Tuning a nanobody against a cytochrome/quinol oxidase subunit

The surface this nanobody covers is a stretch of strands and neighbouring loops, where exposed hydrophobic side chains lie beside charged ones. It belongs to subunit 2 of a heme/copper-type cytochrome/quinol oxidase from Gammaproteobacteria, possibly a single domain of that protein.

Target sequence: MPTFAIDIRDHLFYPSELVIPADTKVKIIVSNLDPTPEEFESYELNREKVIMGGASATIFLGPLEPGVYPFFGEFNPKTAQGTVRVEP

Starting nanobody: QVQLQESGGGLVQAGGSLRLSCAASGGTGQIIQEAWFRQAPGKAREFAAGIRIDENRADYEDSVKGRFTISRDNAKNTMYLQMNSLKPEDTAVYYCAAFVEEDDDNGQQTHTTVYWGKGTQVTVSS

Folding the sequences together gives this model.
């Protein structure tokens, strides 16, 4: 299973755009490097997961059709924003 | 379903202290963290302090670190926030929150549900 990583630091996602293959189940490890909680939330991906300060969480995605799927952190929504770009 | 009840808010002069309590009851999931958030007038609700249940770890927002202490009495299912050296900028409604991890269908994914108390007012006069 392809594995990808996102870091949360200074209330931002790194990378802010994650590229994954279409029609493939993937694992995303989200690591929160801030001391405060943050969230990976997406209506389009149907995911909502709080990641405590200094902790990591695993999020499974797909299989997905090609497209751009936004996500955000509810606790810092003006800065904690990102996208998952799904490519053929 | 988790129910949260805050108490201990009030009016205090700058430099003073208050102790907030949050009693938890009910619930069908696993609480992984409890926290205090606060909302000052005209501002967004922000994290102040949290306590991780399984790691027995406290975390603080920078502006309260060294002045606030979060603790938990597991026998009473109650979380506390000791607030010392209070400043006028600490004036806010303080909300207790419980973060509950719940399984999705067949346990292949988890999600987090956040339960909130109704809030307790803390007012710090200069």
């Amino acid at each position: 299973m392809p594995t990808f990583a996102i870091d949360i630091r200074d209330h931002l996602f790194y990378p802010s755009e994650l590229v994954i293959p279409a029609d493939t189940k993937v694992k995303i490890i989200v690591s929160n490097l801030d001391p405060t909680p943050e969230e990976f939330e997406s209506y389009e991906l149907n995911r909502e997961k709080v990641i405590m300060g200094g902790a990591s969480a695993t999020i499974f995605l797909g299989p997905l059709e090609p497209g751009v799927y936004p996500f955000f952190g509810e606790f810092n929504p003006k800065t904690a924003q990102g996208t998952v770009r799904v490519e053929p | 379903q988790v129910q949260l009840q805050e108490s201990g808010g009030g009016l205090v002069q700058a430099g003073g202290s208050l102790r907030l309590s949050c009693a938890a009851s009910g619930g069908t999931g696993q609480i992984i963290q409890e926290a205090w958030f606060r909302q000052a007038p005209g501002k967004a609700r922000e994290f102040a302090a949290g306590i991780r249940i399984d790691e027995n770890r406290a975390d603080y927002e920078d502006s309260v670190k060294g002045r606030f202490t979060i603790s938990r009495d597991n026998a009473k299912n109650t979380m506390y926030l000791q607030m010392n050296s209070l400043k006028p900028e600490d004036t806010a409604v303080y909300y207790c929150a419980a973060f509950v991890e719940e399984d999705d269908d067949n346990g292949q994914q988890t999600h987090t549900t956040v339960y909130w108390g109704k809030g307790t007012q803390v007012t710090v006069s200069s």

All structures and binding effects here are model predictions, and experiments might show something different. Numbering is sequential along each chain, not by an antibody scheme. Each round mutates the template, meaning the best nanobody so far, and is compared with it. Mutated residues always belong to the binder.

1. CDR2's Arg57 grazes the target's Gly53 and Gly54, while CDR3's Phe99 nestles among its Pro37, Val50, Met52 and Phe75. Does changing Arg57 to Gln and Phe99 to Thr reduce binding? Yes, it is predicted to reduce it greatly. No reliable binding arrangement emerges. Threonine is probably too small and polar to cover this hydrophobic patch, although either mutation could contribute.

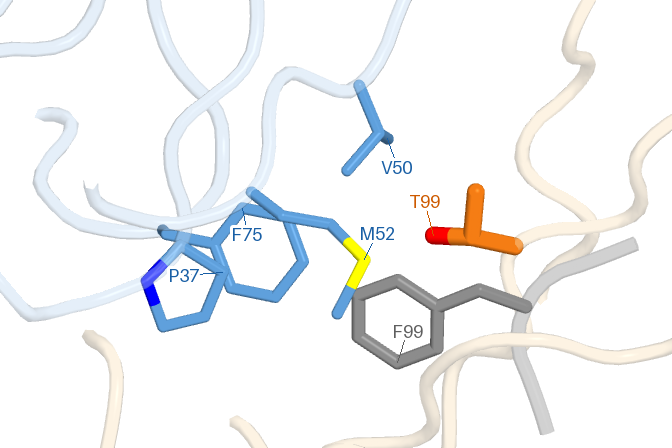
Phe99 to Thr beside the target's Pro37, Val50, Met52 and Phe75, with the old side chain gray, the new one orange and target residues blue. These views use one predicted model apiece and draw its polar contacts as dashes; the text follows the consensus of the predictions, so the two can differ.

2. CDR1's Gln33 rests on the target's Met52, CDR2's Asp59 brushes its Pro35 and Gly53, and CDR3's His111 skims its Glu48 and Lys49. How would you characterise binding after Gln33 to Met, Asp59 to Leu and His111 to Leu? Severely impaired, in the prediction. Met33 adds the target's Phe75, Leu59 meets its Pro37 and Leu111 its Arg47. However, the binder shifts, and its Phe47 and Phe99 lose some partners, which may outweigh the gains.

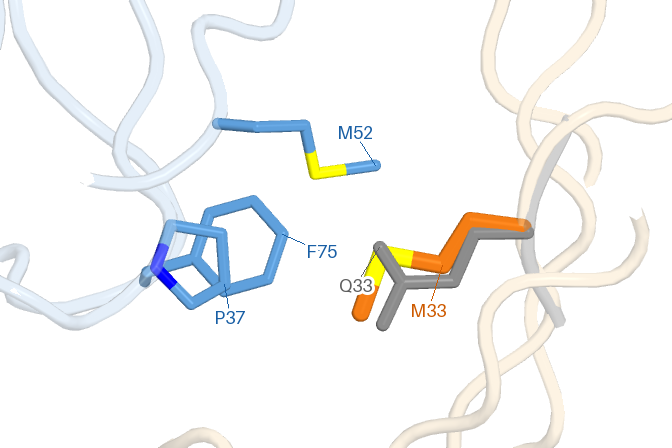
Gln33 to Met, with the target's Pro37, Met52 and Phe75.

3. Phe99 sits in the target's hydrophobic patch, and Gln108 lies at the edge of the target's Phe60. Are Phe99 to Trp and Gln108 to Asp expected to enhance or reduce affinity? They are expected to reduce it sharply, and the binder's placement becomes uncertain. Tryptophan remains aromatic but may be too large here; the added charge could also matter.

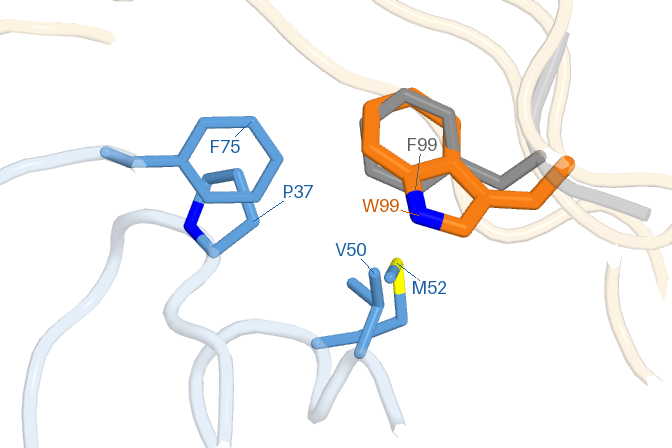
Phe99 to Trp, with the target's Pro37, Val50, Met52 and Phe75.

4. CDR2's Arg52 leans on the target's Met52 and hydrogen-bonds to its Gly53 backbone. Asp59 only brushes the target's Pro35 and Gly53, and CDR3's Val114 its Val50. Would Arg52 to Ser, Asp59 to Leu and Val114 to Lys help or hurt? They are predicted to help, and this becomes the template. Ser52 has no lasting contact, and Leu59 settles against the target's Gly53. Lys114 lies along the target's Val50 and Phe75 and forms salt bridges with its Glu39, Glu48 and Glu74. Placing a positive charge in this acidic cluster is the likeliest benefit, though it is not tested alone.

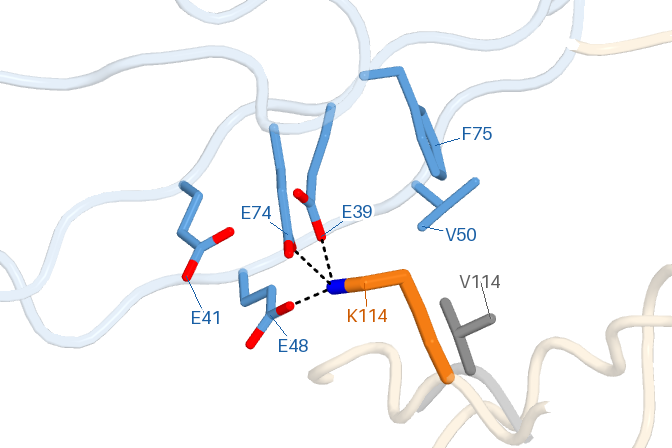
Val114 to Lys, with the target's Glu39, Glu41, Glu48, Val50, Glu74 and Phe75.

5. Gln33 contacts the target's Met52 and Asp104 grazes its Asn46, while Gln109 rests on its Arg47 and hydrogen-bonds to its backbone at Thr58 and Phe60. If the template acquires Gln33 to Tyr, Asp104 to Arg and Gln109 to Arg, which way does binding move? Steeply downward, most likely, with no dependable model of the complex. The new arginines may be repelled by the target's Arg47 and Lys49.

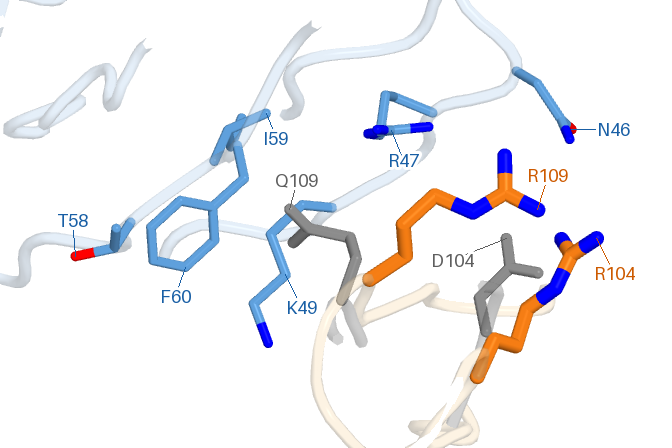
Gln109 to Arg and Asp104 to Arg, near the target's Asn46, Arg47, Lys49, Thr58 and Phe60.

6. Leu59 lies against the target's Gly53, and CDR3's Glu101 forms a salt bridge with its Lys49. What would you expect Leu59 to Tyr and Glu101 to Gln to do to binding? The prediction is a major weakening. Tyr59 reaches the target's Met52 and Ala55. Gln101 still hydrogen-bonds to the target's Lys49 but cannot balance its charge, and the binder's Asp105 loses a salt bridge to the target's Arg47. Weaker charge pairing is a plausible cause.

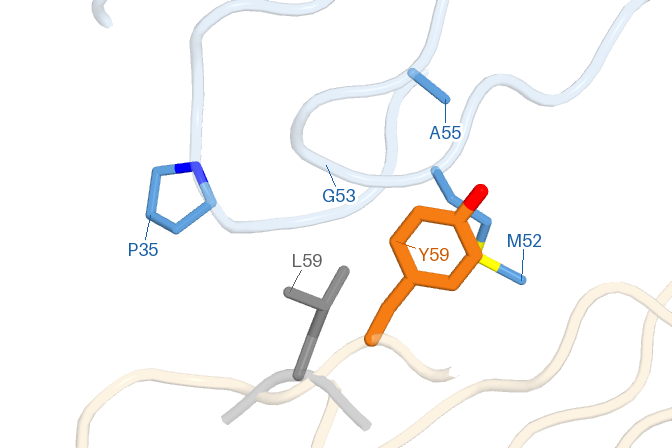
Leu59 to Tyr, with the target's Pro35, Met52, Gly53 and Ala55.

7. Leu59 touches the target's Gly53, Phe99 covers its Val50, Met52 and Phe75, and Asp104 skims its Asn46. Do Leu59 to Ile, Phe99 to Leu and Asp104 to Asn reduce binding? Yes, predicted binding falls heavily, and the binder finds no convincing position. These mutations look conservative, but leucine at 99 may be a poor substitute for a flat ring.

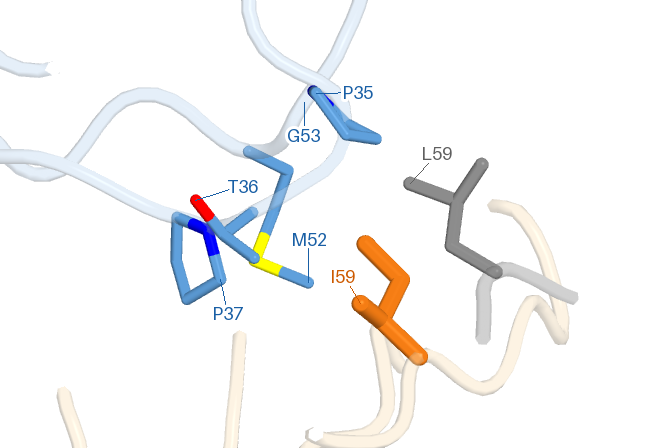
Leu59 to Ile, with the target's Pro35, Thr36, Pro37, Met52 and Gly53.

8. Phe99 occupies the hydrophobic patch, Asp105 pairs with the target's Arg47, and Gln109 bonds to the target's backbone at Thr58 and Phe60. How does binding look after Phe99 to Trp, Asp105 to Ser and Gln109 to Glu? Badly impaired, as modelled, with no trustworthy placement. Tryptophan is again suspect, but serine also gives up a charge, and glutamate cannot donate hydrogen bonds as glutamine does.

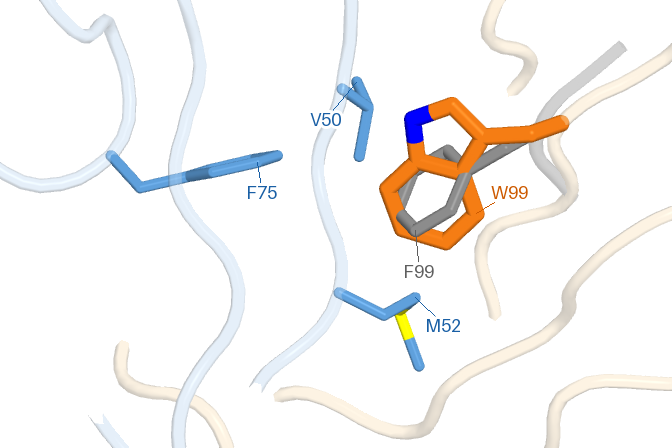
Phe99 to Trp, with the target's Val50, Met52 and Phe75.

9. Glu101 pairs with the target's Lys49, and Asp104 hardly reaches its Asn46. Are Glu101 to Tyr and Asp104 to Met expected to enhance or reduce affinity? They are expected to reduce it. Tyr101 lies along the target's Lys49 and hydrogen-bonds to its Val50 backbone, while Met104 holds nothing consistently. This apparently does not repay the loss of the salt bridge and of the backbone bonds made by the binder's Gln109.

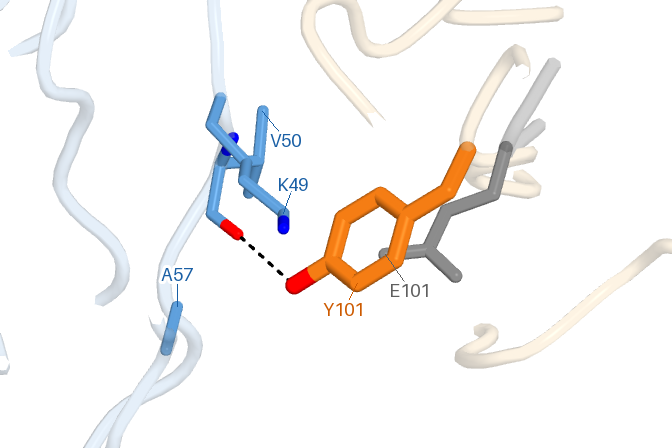
Glu101 to Tyr, with the target's Lys49, Val50 and Ala57.

10. Glu101 holds the target's Lys49, and Gln109 contacts its Arg47, Thr58 and Phe60. Would Glu101 to Asp and Gln109 to Arg help or hurt? They are predicted to hurt. Asp101 preserves the salt bridge, but Arg109 finds no stable partner, and the binder's Asp105 releases the target's Arg47. This points toward position 109, without clearing the shorter acid.

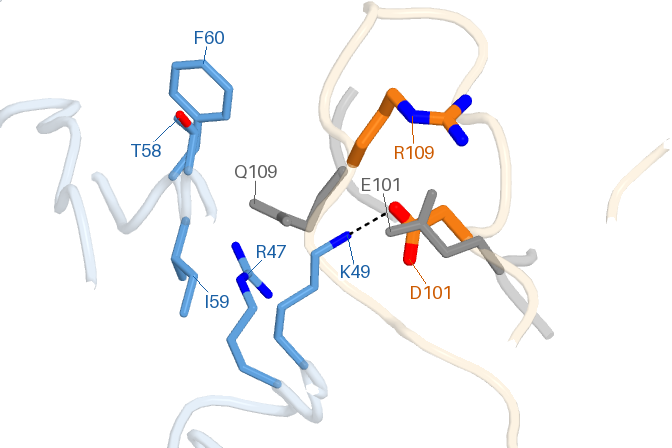
Gln109 to Arg and Glu101 to Asp, with the target's Arg47, Lys49, Thr58, Ile59 and Phe60.

11. Gln33 rests on the target's Met52, while Lys114 touches its Val50 and Phe75 and pairs with its Glu39, Glu48 and Glu74. If the template acquires Gln33 to Met and Lys114 to Arg, which way does binding move? Upward, the prediction suggests, so both mutations are carried forward. The binder shifts, putting Met33 against the target's Pro37 and Phe75, and the binder's Ile32 against the target's Val50 and Met52. Arg114 keeps the salt bridges and adds the target's Glu41, probably because its broad charged tip spans the cluster better. Met33 also appears in round 2, so any value it has seems to depend on context.

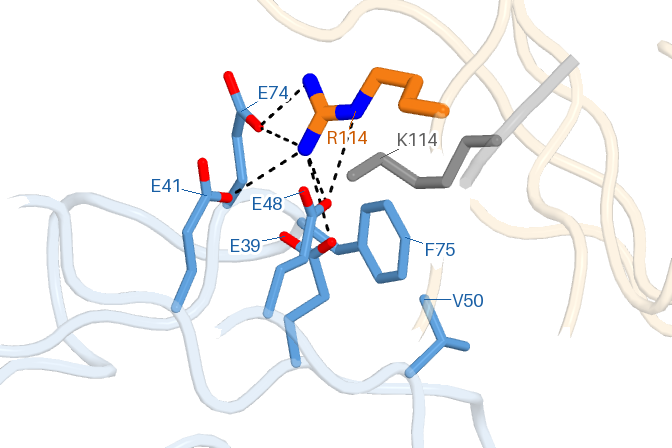
Lys114 to Arg, with the target's Glu39, Glu41, Glu48, Val50, Glu74 and Phe75.

12. Arg57 now lies along the target's Pro35 and Thr36, hydrogen-bonding to the proline's backbone, and Leu59 meets the target's Pro37 and Phe75. What would you expect from Arg57 to His and Leu59 to Tyr? Weaker binding is predicted. His57 makes no persistent contact, perhaps because it is too short, and Tyr59 trades the target's Phe75 for its Met52.

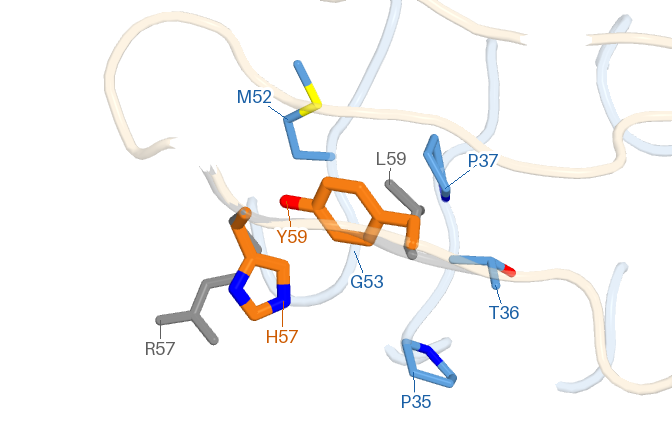
Leu59 to Tyr and Arg57 to His, with the target's Pro35, Thr36, Pro37, Met52 and Gly53.

13. Ser52 now touches the target's Met52, and Phe99 its Val50 and Phe75. Do Ser52 to Leu and Phe99 to Leu reduce binding? Yes, by a large predicted margin, leaving no credible arrangement. As in round 7, losing the ring may be responsible, although leucine could also crowd position 52.

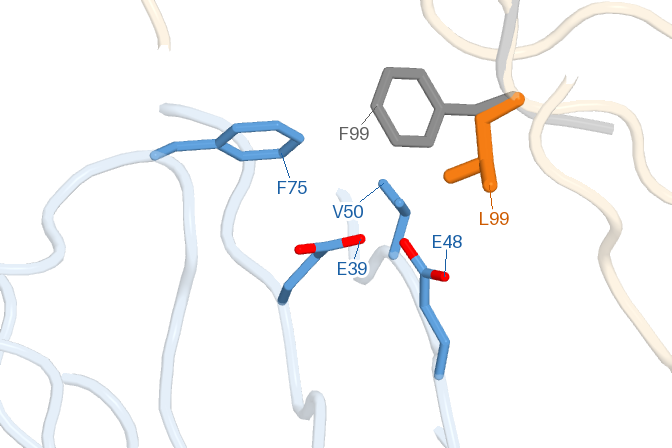
Phe99 to Leu, with the target's Glu39, Glu48, Val50 and Phe75.

14. Glu55 skims the target's Met52 and Gly53, and Phe99 covers its Val50 and Phe75. Thr112 runs alongside the target's strand from Glu48 to Val50, hydrogen-bonding to its backbone. How would you describe binding after Glu55 to Val, Phe99 to Asn and Thr112 to Arg? Greatly impaired, by the prediction, with the binder's position unresolved. Polar asparagine probably suits the patch poorly, and a long arginine may disturb the strand pairing.

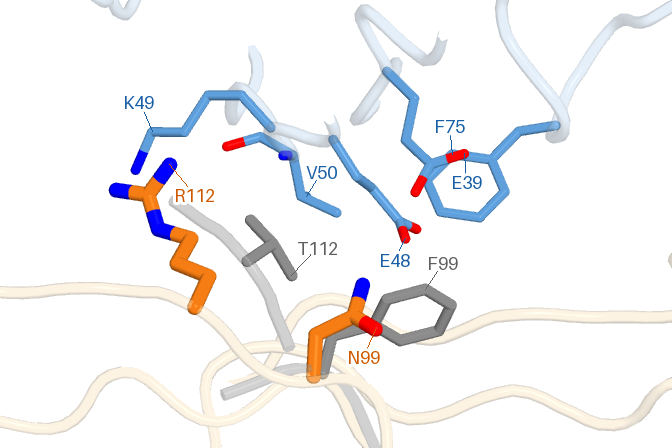
Thr112 to Arg and Phe99 to Asn, with the target's Glu39, Glu48, Lys49, Val50 and Phe75.

15. Met33 contacts the target's Pro37 and Phe75, and Arg114 spans its glutamate cluster. Are Met33 to Ile and Arg114 to Asn expected to enhance or reduce affinity? A large reduction is expected. Ile33 exchanges the target's Phe75 for its Met52, and Asn114 only hydrogen-bonds to its Glu48. Leaving the cluster without a positive partner is probably the greater cost.

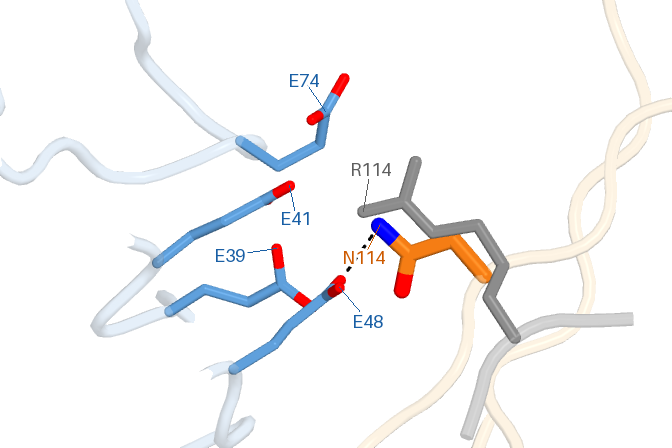
Arg114 to Asn, with the target's Glu39, Glu41, Glu48 and Glu74.

16. Asp105 now just brushes the target's Phe60, and His111 its Glu48 and Lys49. Would Asp105 to Leu and His111 to Asp help or hurt? The prediction is that they hurt. Leu105 has no regular partner, and Asp111 stays at the fringe. Repulsion from the target's Glu48 is possible, but these faint contacts explain little.

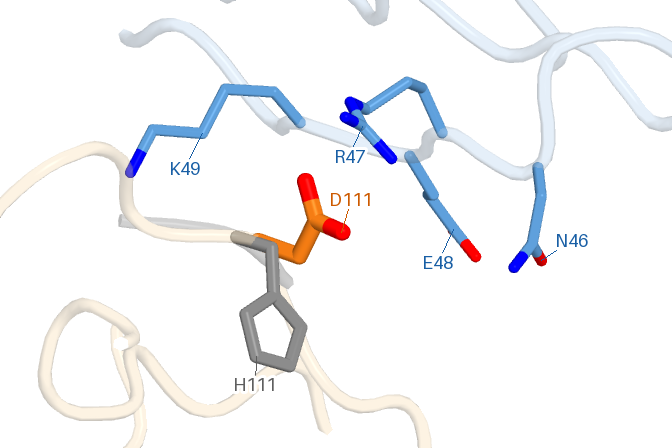
His111 to Asp, with the target's Asn46, Arg47, Glu48 and Lys49.

17. Ile32 rests on the target's Val50 and Met52, Met33 on its Pro37 and Phe75, and Arg57 on its Pro35 and Thr36. If the template acquires Ile32 to Phe, Met33 to Trp and Arg57 to Gly, which way does binding move? Far downward, as computed. Phe32 keeps only the target's Val50, Trp33 swaps its Phe75 for Met52, and Gly57 loses its grip. The larger rings seem to add little, while the arginine's hydrogen bond is gone.

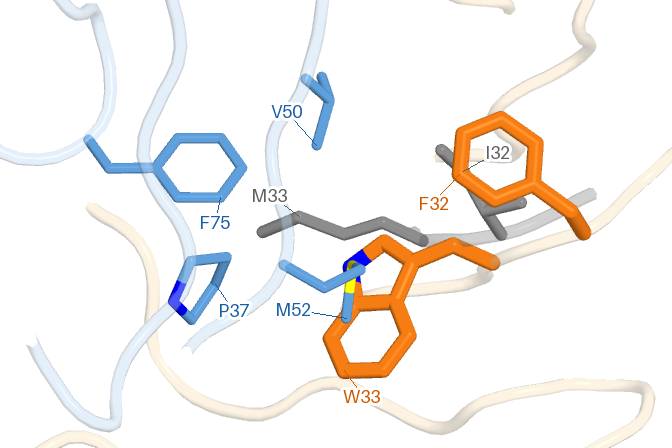
Met33 to Trp and Ile32 to Phe, with the target's Pro37, Val50, Met52 and Phe75.

18. Ser52 sits against the target's Met52, and Glu101 pairs with its Lys49. What would you expect Ser52 to Tyr and Glu101 to Trp to do? They are predicted to weaken binding drastically, and no well-defined complex results. Both add bulk and one removes a charge, so crowding and a lost salt bridge may each contribute.

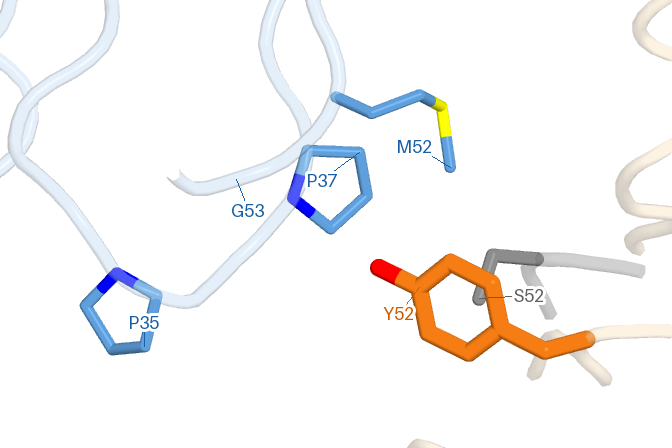
Ser52 to Tyr, with the target's Pro35, Pro37, Met52 and Gly53.

The best design is the one from round 11, which differs from the start by Gln33 to Met, Arg52 to Ser, Asp59 to Leu and Val114 to Arg. It is predicted to bind better than the starting nanobody, with moderate confidence in the modelled interface.

Final nanobody: QVQLQESGGGLVQAGGSLRLSCAASGGTGQIIMEAWFRQAPGKAREFAAGISIDENRALYEDSVKGRFTISRDNAKNTMYLQMNSLKPEDTAVYYCAAFVEEDDDNGQQTHTTRYWGKGTQVTVSS

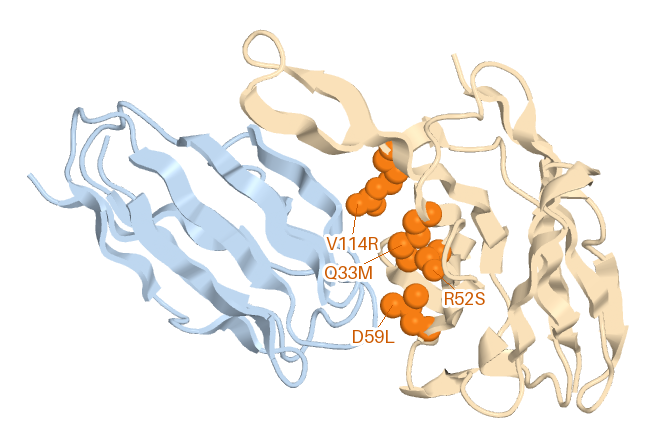
The final complex, with the target pale blue, the binder pale orange and side chains that differ from the start as orange spheres.

What does this target want? Every round combines mutations, so individual preferences are inferences. The predictions favor a long, positive side chain at binder position 114, with arginine in the best design, facing the target's Glu39, Glu41, Glu48 and Glu74. They also favor an acid at 101 opposite the target's Lys49.

For the target's hydrophobic patch of Pro37, Val50, Met52 and Phe75, they favor the binder's Phe99, supported by Ile32, Met33 and Leu59. Every variant replacing Phe99, whether with something larger, smaller or polar, fares far worse. The binder's Thr112, Gln109 and Arg57 supply hydrogen bonds to the target's backbone and appear worth keeping.

The predictions argue against larger aromatics at binder positions 32, 33 and 59, leucine or tyrosine in place of Ser52, arginine at 109 near the target's basic residues, and removing the charge at 101 or 114.